A tyrosine in a helix near the C-terminus was the only aromatic residue of this site, among leucines, valines and a scattering of charged side chains. It belonged to the polymerase nucleotidyl transferase domain-containing protein of Candidatus Uhrbacteria, whose sequence here may be just one domain. The binder was a nanobody of 122 residues. All structures and binding effects below were predicted by computer rather than measured in a laboratory.

Target: MTRALLEQVRNLQIPLGSYVLFGSAPMGVRGMREIKGVDIVVIPEVFEDFKKKPDWVFEIKPNGSECLRQGSLEMFHGWWPGEWDVAKLIAEADLLEGLPFVRLEEVKRWKQMRNSDKDKVDLQLIASYQGL

Starting nanobody: QVQLVETGGGLVQAGGSLRLSCAASGNTFGIIMMGWYRQAPGKQRELVAAIFIGGLAAYADSVQGRFTISRDNAKNAVYLQMNSLTPEDTAVYFCNAGTGPRNPDSVADFYWGQGTQVTVSS

The two are predicted to dock like this:
């Protein structure tokens, strides 16, 4: 599942420097748990290019976020909750397997702000992974 | 390739205990995490507990304080001690293992057991 999803992202051929993988993908690539989808955060230009593609469906999430979806891939030009500088997330990304991932410290901060039941388990997984 | 085999499932009365075991075999060198998921009929598979090679563990809120995950590194095995069971714990329990990338050019791999049924009667 995780490997196949990351290969789907690689096959999109989005230029490095214009996107970063957020959500749970930074955990999945490191073996903390399997993931069921990939959240792709992109610069506005990439979002508008993909919005024109017939196999990407434009949606507005319940929280008001603009999203493009293709199967298990979702694309955003921002992130929630909190304030997120997309350019900074991209610039500071960890490059793993030729793909850019949001740093674990930022994933942790995001999950602390959202603080769902699943986020609480994920925070335990991240802490355990980091060798505590 | 890693193979995972679960044992220890069965029928137990509410308030009772069970101990699940999972043995890993094959190319186990890269395993960094082993854990247990469960799936009740009509529900999505959910994480119950995980333990990392460093000995630290994570638990779902619903099982915290009742379940204990442990690891025997010499045997490449993990165990789930389940106490104070309720009918809501009834599910198929799956062993899971995650590997870290063996080198920077590879993605983590995940392996699943076939599952063992746990049924808690009232």

Residues are numbered sequentially along each chain, without an antibody numbering scheme. At the start, the binder's Ile32 in CDR1 and Phe52 in CDR2 lay against that tyrosine, the target's Tyr129. The rest of the CDR2 contacts ran mostly along the same helix, while CDR3 reached the target's N-terminus, the stretch from Gly28 to Glu34, and Glu97. Each mutant was made from the best design so far, called the working design, and compared with it.

## Mutant 1: A58E

The binder with A58E was predicted to underperform the working design by a wide margin. Ala58 in CDR2 had rested against the target's helical Gln124 and Leu125, whereas the mutant had no reliable placement. A methyl group fits where surfaces meet closely, and glutamate probably brought too much bulk and a charge that is costly to bury.

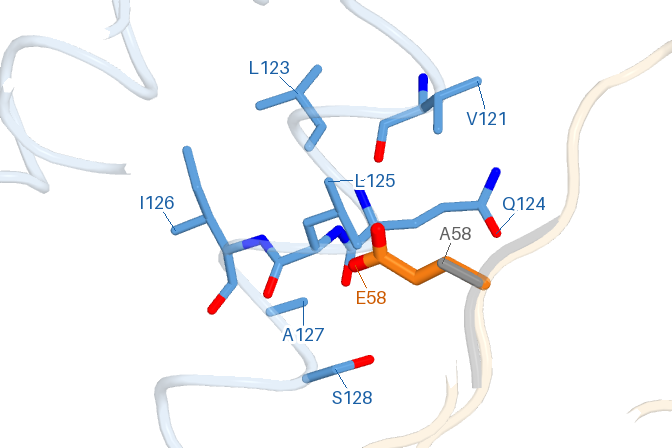
A58E laid onto the earlier pose near the target's Gln124 and Leu125, with the old side chain gray, the new one orange and target residues blue. Throughout, dashed lines are the polar contacts of just the one model drawn; some don't hold up in repeat predictions, and the text doesn't count them.

## Mutant 2: P104N

The expectation was that P104N greatly weakened binding. Pro104 in CDR3 had no lasting contact with the target, yet the mutant could not be placed with confidence. The contacts did not explain this. Proline restricts the backbone, so it may have held the loop in shape.

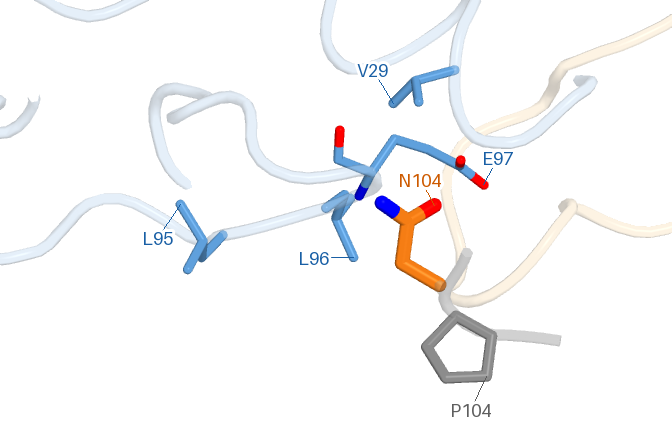
P104N laid onto the earlier pose, with the target's Val29, Leu95, Leu96 and Glu97.

## Mutant 3: G54N

Variant G54N behaved in the model as a much improved binder. Gly54 in CDR2 had made no consistent contact. Asn54 hydrogen-bonded to the backbone of the target's Ser128 and Gly131 and lay against the terminal Leu132, which the binder's Ile53 now met too. Carbonyls at the end of a helix lack their usual partners, and the amide plausibly supplied them. This mutant became the working design.

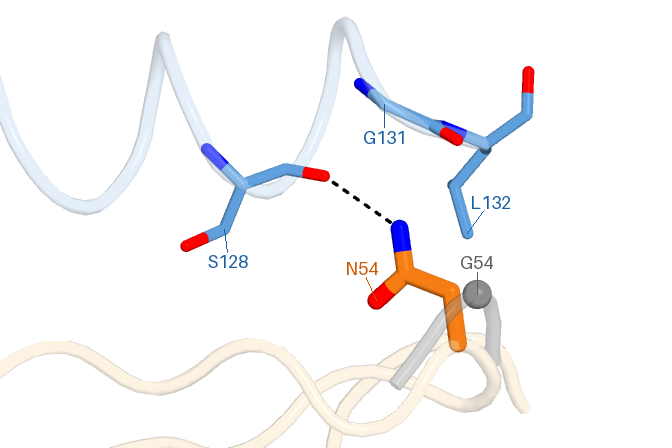
G54N beside the target's Ser128, Gly131 and Leu132.

## Mutant 4: A58H

A58H, compared with the working design, produced far looser predicted binding. Alanine's fit against the target's Gln124 and Leu125 gave way to an uncertain pose. Histidine is usually neutral, so charge alone was an unlikely reason. Like glutamate, it is larger and more polar than alanine, which suggested a tight, nonpolar spot.

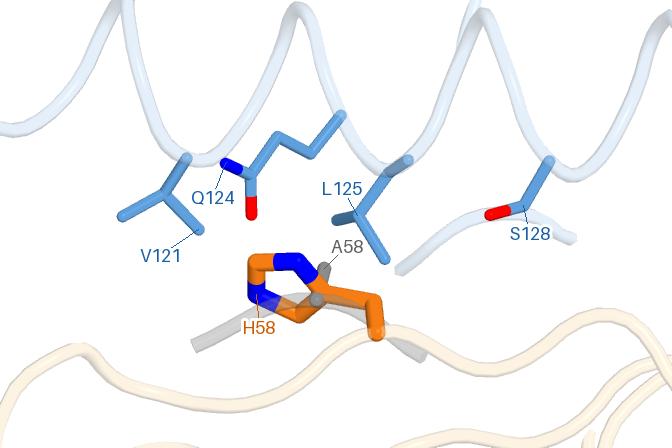
A58H with the target's Val121, Gln124, Leu125 and Ser128.

## Mutant 5: N54I

It seemed from the prediction that N54I was highly unfavorable to binding. Asn54 had bonded to the backbone of the target's Ser128 and Gly131, and with isoleucine no dependable pose emerged. A branched hydrocarbon cannot donate hydrogen bonds, and greasiness next to the target's Leu132 apparently did not compensate.

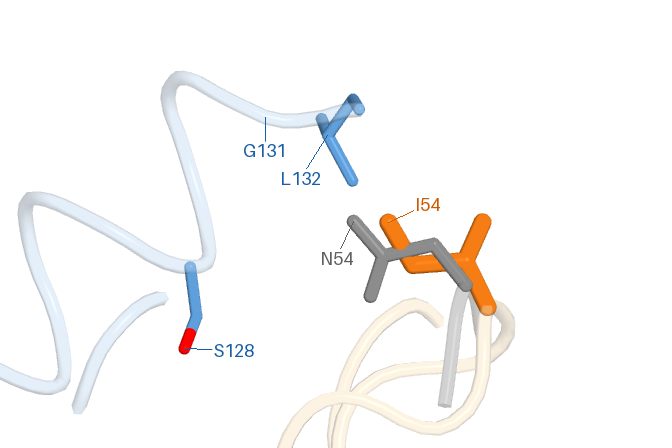
N54I near the target's Ser128, Gly131 and Leu132.

## Mutant 6: S106A

The binder with S106A was predicted to match the working design. Ser106 in CDR3 had only grazed the target's Val29, Leu96 and Glu97, and alanine still brushed Val29 and Glu97. The hydroxyl evidently contributed little. Serine was kept.

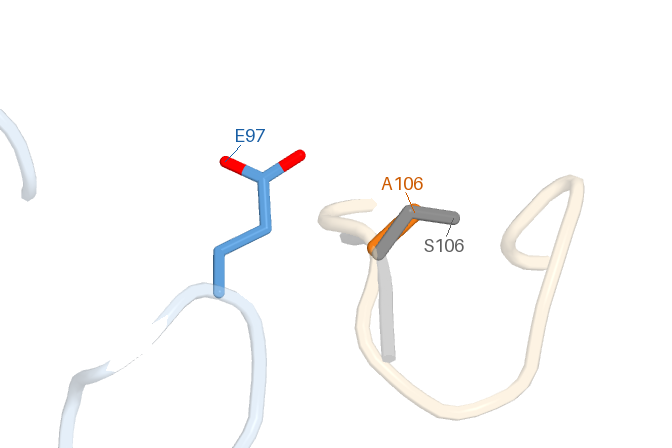
S106A next to the target's Glu97.

## Mutant 7: F52R

The calculation suggested that F52R severely weakened binding. Phe52 in CDR2 had nestled among the target's Met32, Leu125, Ser128, Tyr129 and Leu132, and the mutant found no convincing pose. An aromatic ring suits this largely hydrophobic patch. Arginine probably gave up that packing while placing a charge among nonpolar neighbors.

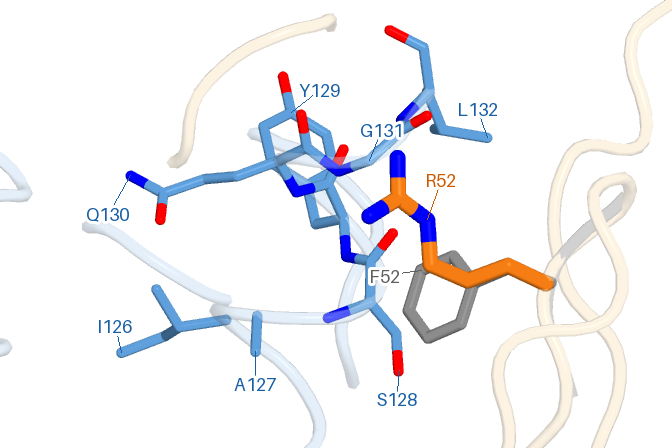
F52R laid onto the earlier pose, with the target's residues from Ile126 to Leu132.

## Mutant 8: N54Q

Variant N54Q was modelled as a compromised binder. Gln54 preserved the hydrogen bond to the backbone of the target's Ser128 and the packing against Leu132, but lost the bond to Gly131. Glutamine carries the same amide one methylene farther out, so reach appeared to matter as well as chemistry.

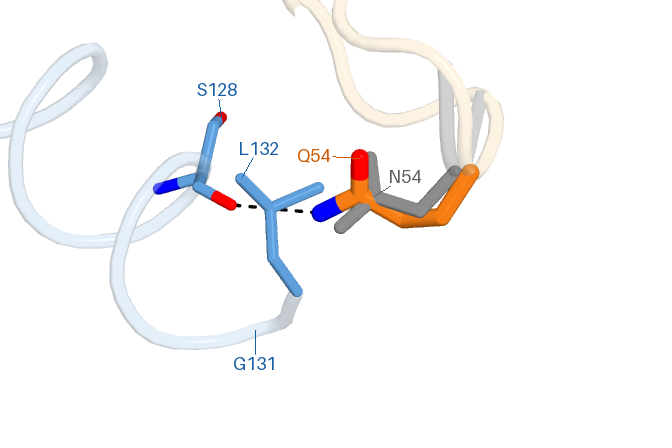
N54Q with the target's Ser128, Gly131 and Leu132.

## Mutant 9: L56I

L56I produced much looser computed binding than the working design. Both residues at this CDR2 position leaned on the target's Ser128, so the contacts left the loss unexplained. Isoleucine branches closer to the backbone than leucine and may have strained the loop.

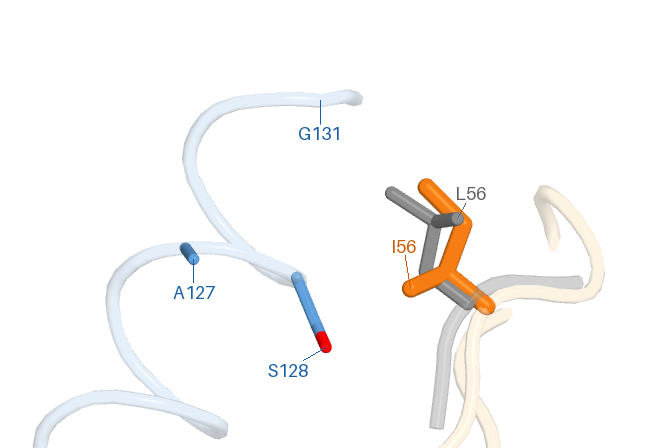
L56I near the target's Ala127, Ser128 and Gly131.

## Mutant 10: P101W

P101W seemed inconsequential for predicted binding. Pro101 in CDR3 had skimmed the target's Val29 and Arg30, while tryptophan made no persistent contact, and the binder's Ala108 stopped packing against Arg30. A large ring presumably adds little without a surface to cover. Proline stayed.

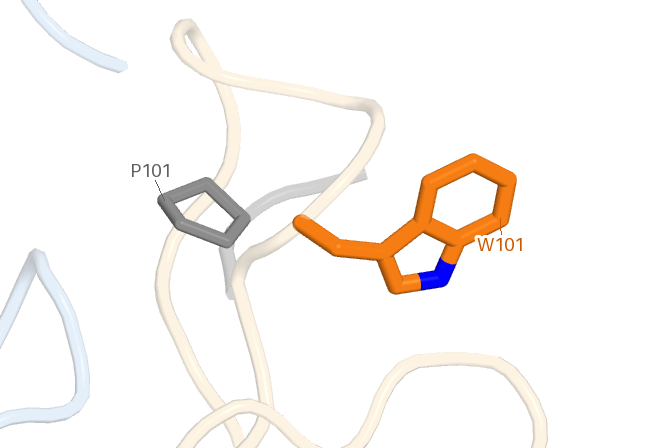
P101W, with the old binder laid onto the new pose and no target residue near enough to be drawn.

## Mutant 11: Y59F

The binder with Y59F was expected to equal the working design. This CDR2 residue hydrogen-bonded to the target's Gln124 through its own backbone, both before and after. Removing a side-chain hydroxyl leaves such a bond available, which likely explained the tolerance. Tyrosine was retained.

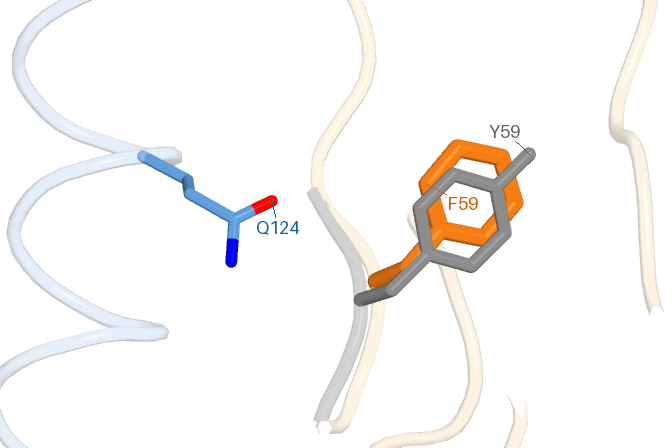
Y59F beside the target's Gln124.

## Mutant 12: D105G

The prediction was that D105G strengthened binding. Aspartate and glycine at this CDR3 position made the same main-chain hydrogen bond with the backbone of the target's Glu97, so the contacts did not account for the gain. Removing a negative charge near that glutamate may have helped, as may glycine's backbone freedom. The substitution joined G54N in the working design.

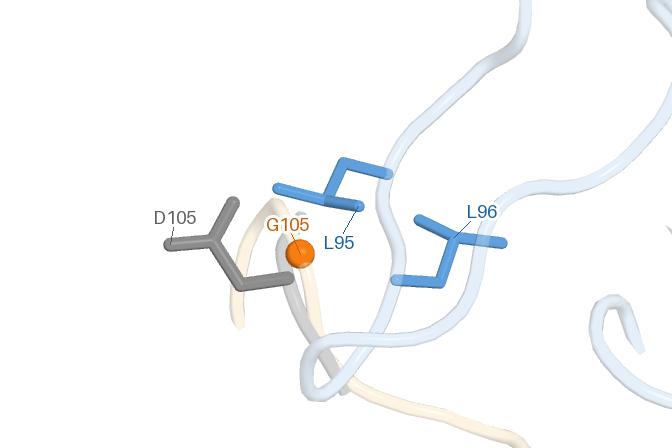
D105G near the target's Leu95 and Leu96.

## Mutant 13: N54A

Variant N54A behaved computationally as a badly compromised binder. Alanine lost the hydrogen bonds to the target's Ser128 and Gly131 and only brushed Gly131 and Leu132. The binder's Ile53 also let go of Leu132. Glycine, alanine and isoleucine all lack an amide, and glutamine's reaches farther, so the whole series pointed to a short hydrogen-bond donor.

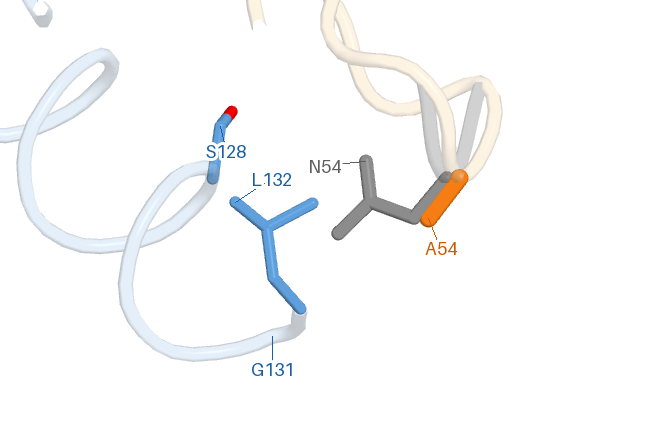
N54A with the target's Ser128, Gly131 and Leu132.

## Mutant 14: V107I

V107I, set against the working design, produced tighter predicted binding. Like valine, Ile107 in CDR3 bonded through its backbone to the target's Arg3 and Glu97 and packed against those residues and Val29, although the contact with Leu6 disappeared. No new partner explained the gain, but the extra carbon may have filled the space better. It was carried forward with G54N and D105G.

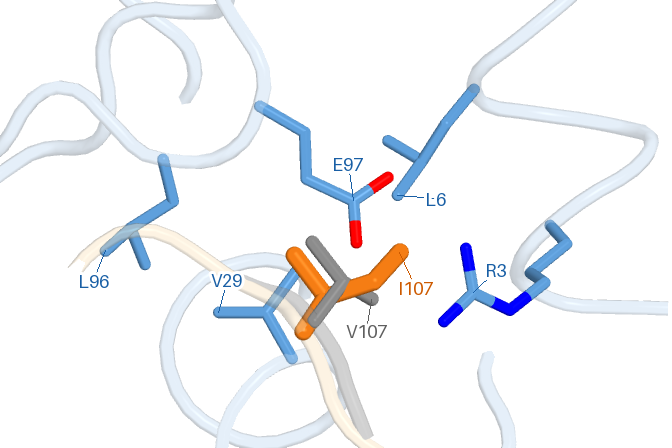
V107I among the target's Arg3, Leu6, Val29, Leu96 and Glu97.

## Mutant 15: A108L

A108L appeared strongly unfavorable to binding in the model. Ala108 in CDR3 had shared a main-chain hydrogen bond with the target's Val29 and rested on Arg30, whereas leucine lay against Glu97 instead. The binder's Leu47 gained contact with the target's Val121, but its Ile32 lost Leu132, and its Arg45 and Gly105 lost their backbone bonds to Lys36 and Glu97, respectively. Leucine was probably too large and shifted the interface.

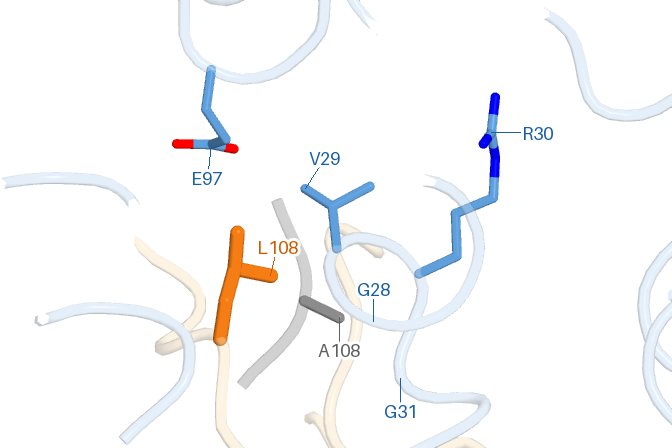
A108L near the target's Val29, Arg30 and Glu97.

## Mutant 16: M33N

The binder with M33N was computed to be on a par with the working design. Met33 in CDR1 had lightly touched the target's Gly31 and Met32. Asparagine hydrogen-bonded to the backbone of Gly31, and the binder's Trp112 picked up the target's Met1. The new bond may merely have repaid the cost of taking the amide out of water. Methionine remained.

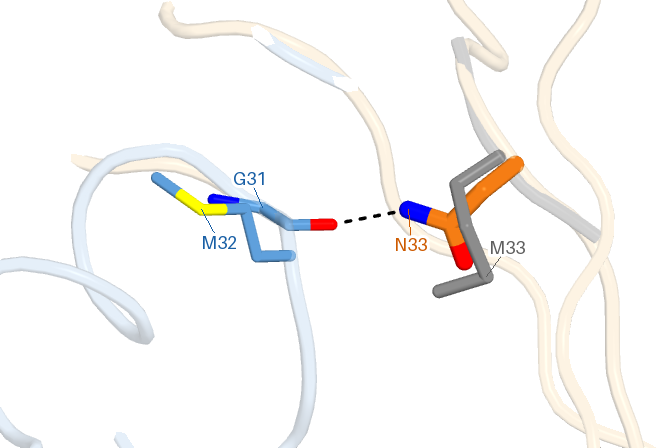
M33N beside the target's Gly31 and Met32.

## Mutant 17: G100M

The model indicated that G100M left binding essentially unchanged. Gly100 in CDR3 had been at the fringe of the target's Arg30, and methionine formed no stable contact. The added side chain apparently found nothing to grip, and it was not adopted.

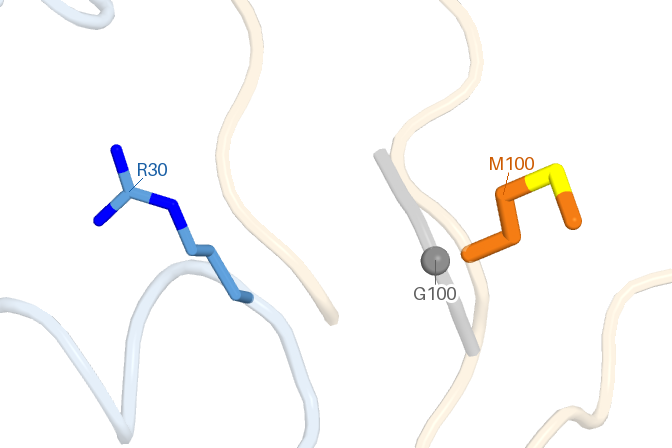
G100M near the target's Arg30.

## Mutant 18: A57T

Variant A57T was predicted to behave much like the working design. Ala57 in CDR2 had grazed the target's Gln124 and Ser128, while Thr57 bonded to Ser128 through its own backbone. That bond did not involve the new hydroxyl and seemed to add little overall. Alanine was kept.

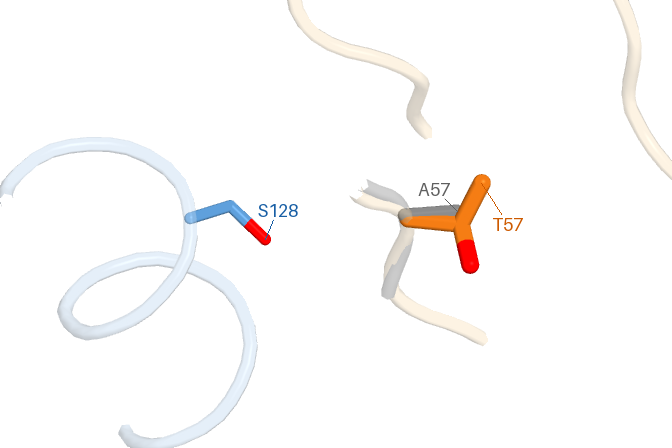
A57T next to the target's Ser128.

## The final design

The best design combined G54N, D105G and V107I. It was predicted to bind far better than the starting nanobody, with a confidently modelled interface.

Final nanobody: QVQLVETGGGLVQAGGSLRLSCAASGNTFGIIMMGWYRQAPGKQRELVAAIFINGLAAYADSVQGRFTISRDNAKNAVYLQMNSLTPEDTAVYFCNAGTGPRNPGSIADFYWGQGTQVTVSS

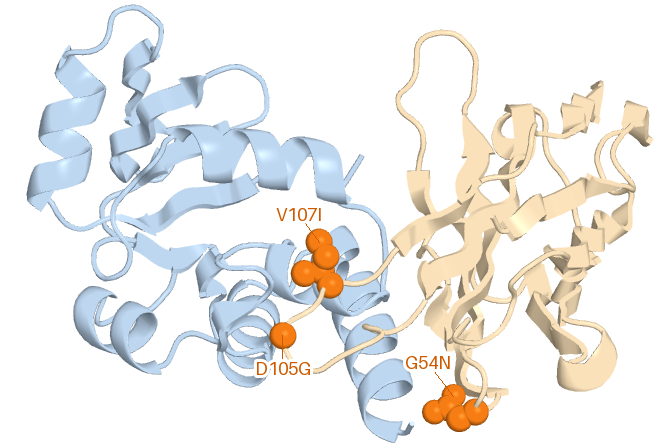
The whole final complex, with the target pale blue, the binder pale orange and the side chains that differ from the start as orange spheres.

## What this target wants

Along the target's C-terminal helix, the predictions favored a closely fitted CDR2. The binder's Phe52 covered the hydrophobic patch around the target's Leu125 and Tyr129, and Asn54 offered a short amide to the backbone of Ser128 and Gly131. Position 56 preferred leucine to isoleucine, and position 58 preferred small, nonpolar alanine.

In CDR3, they favored proline at 104, glycine over aspartate at 105, isoleucine over valine at 107 and alanine at 108, with backbone bonds to the target's Arg3, Val29 and Glu97. The binder's Asp109 formed a salt bridge with Arg3, and its Phe110 and Trp112 met Glu34, though these positions were never varied. The substitutions tried at 33, 57, 59, 100, 101 and 106 made little predicted difference.

The predictions argued against arginine at 52, against bulkier residues at 58 or 108, against losing the proline at 104, and against removing or lengthening the amide side chain at 54.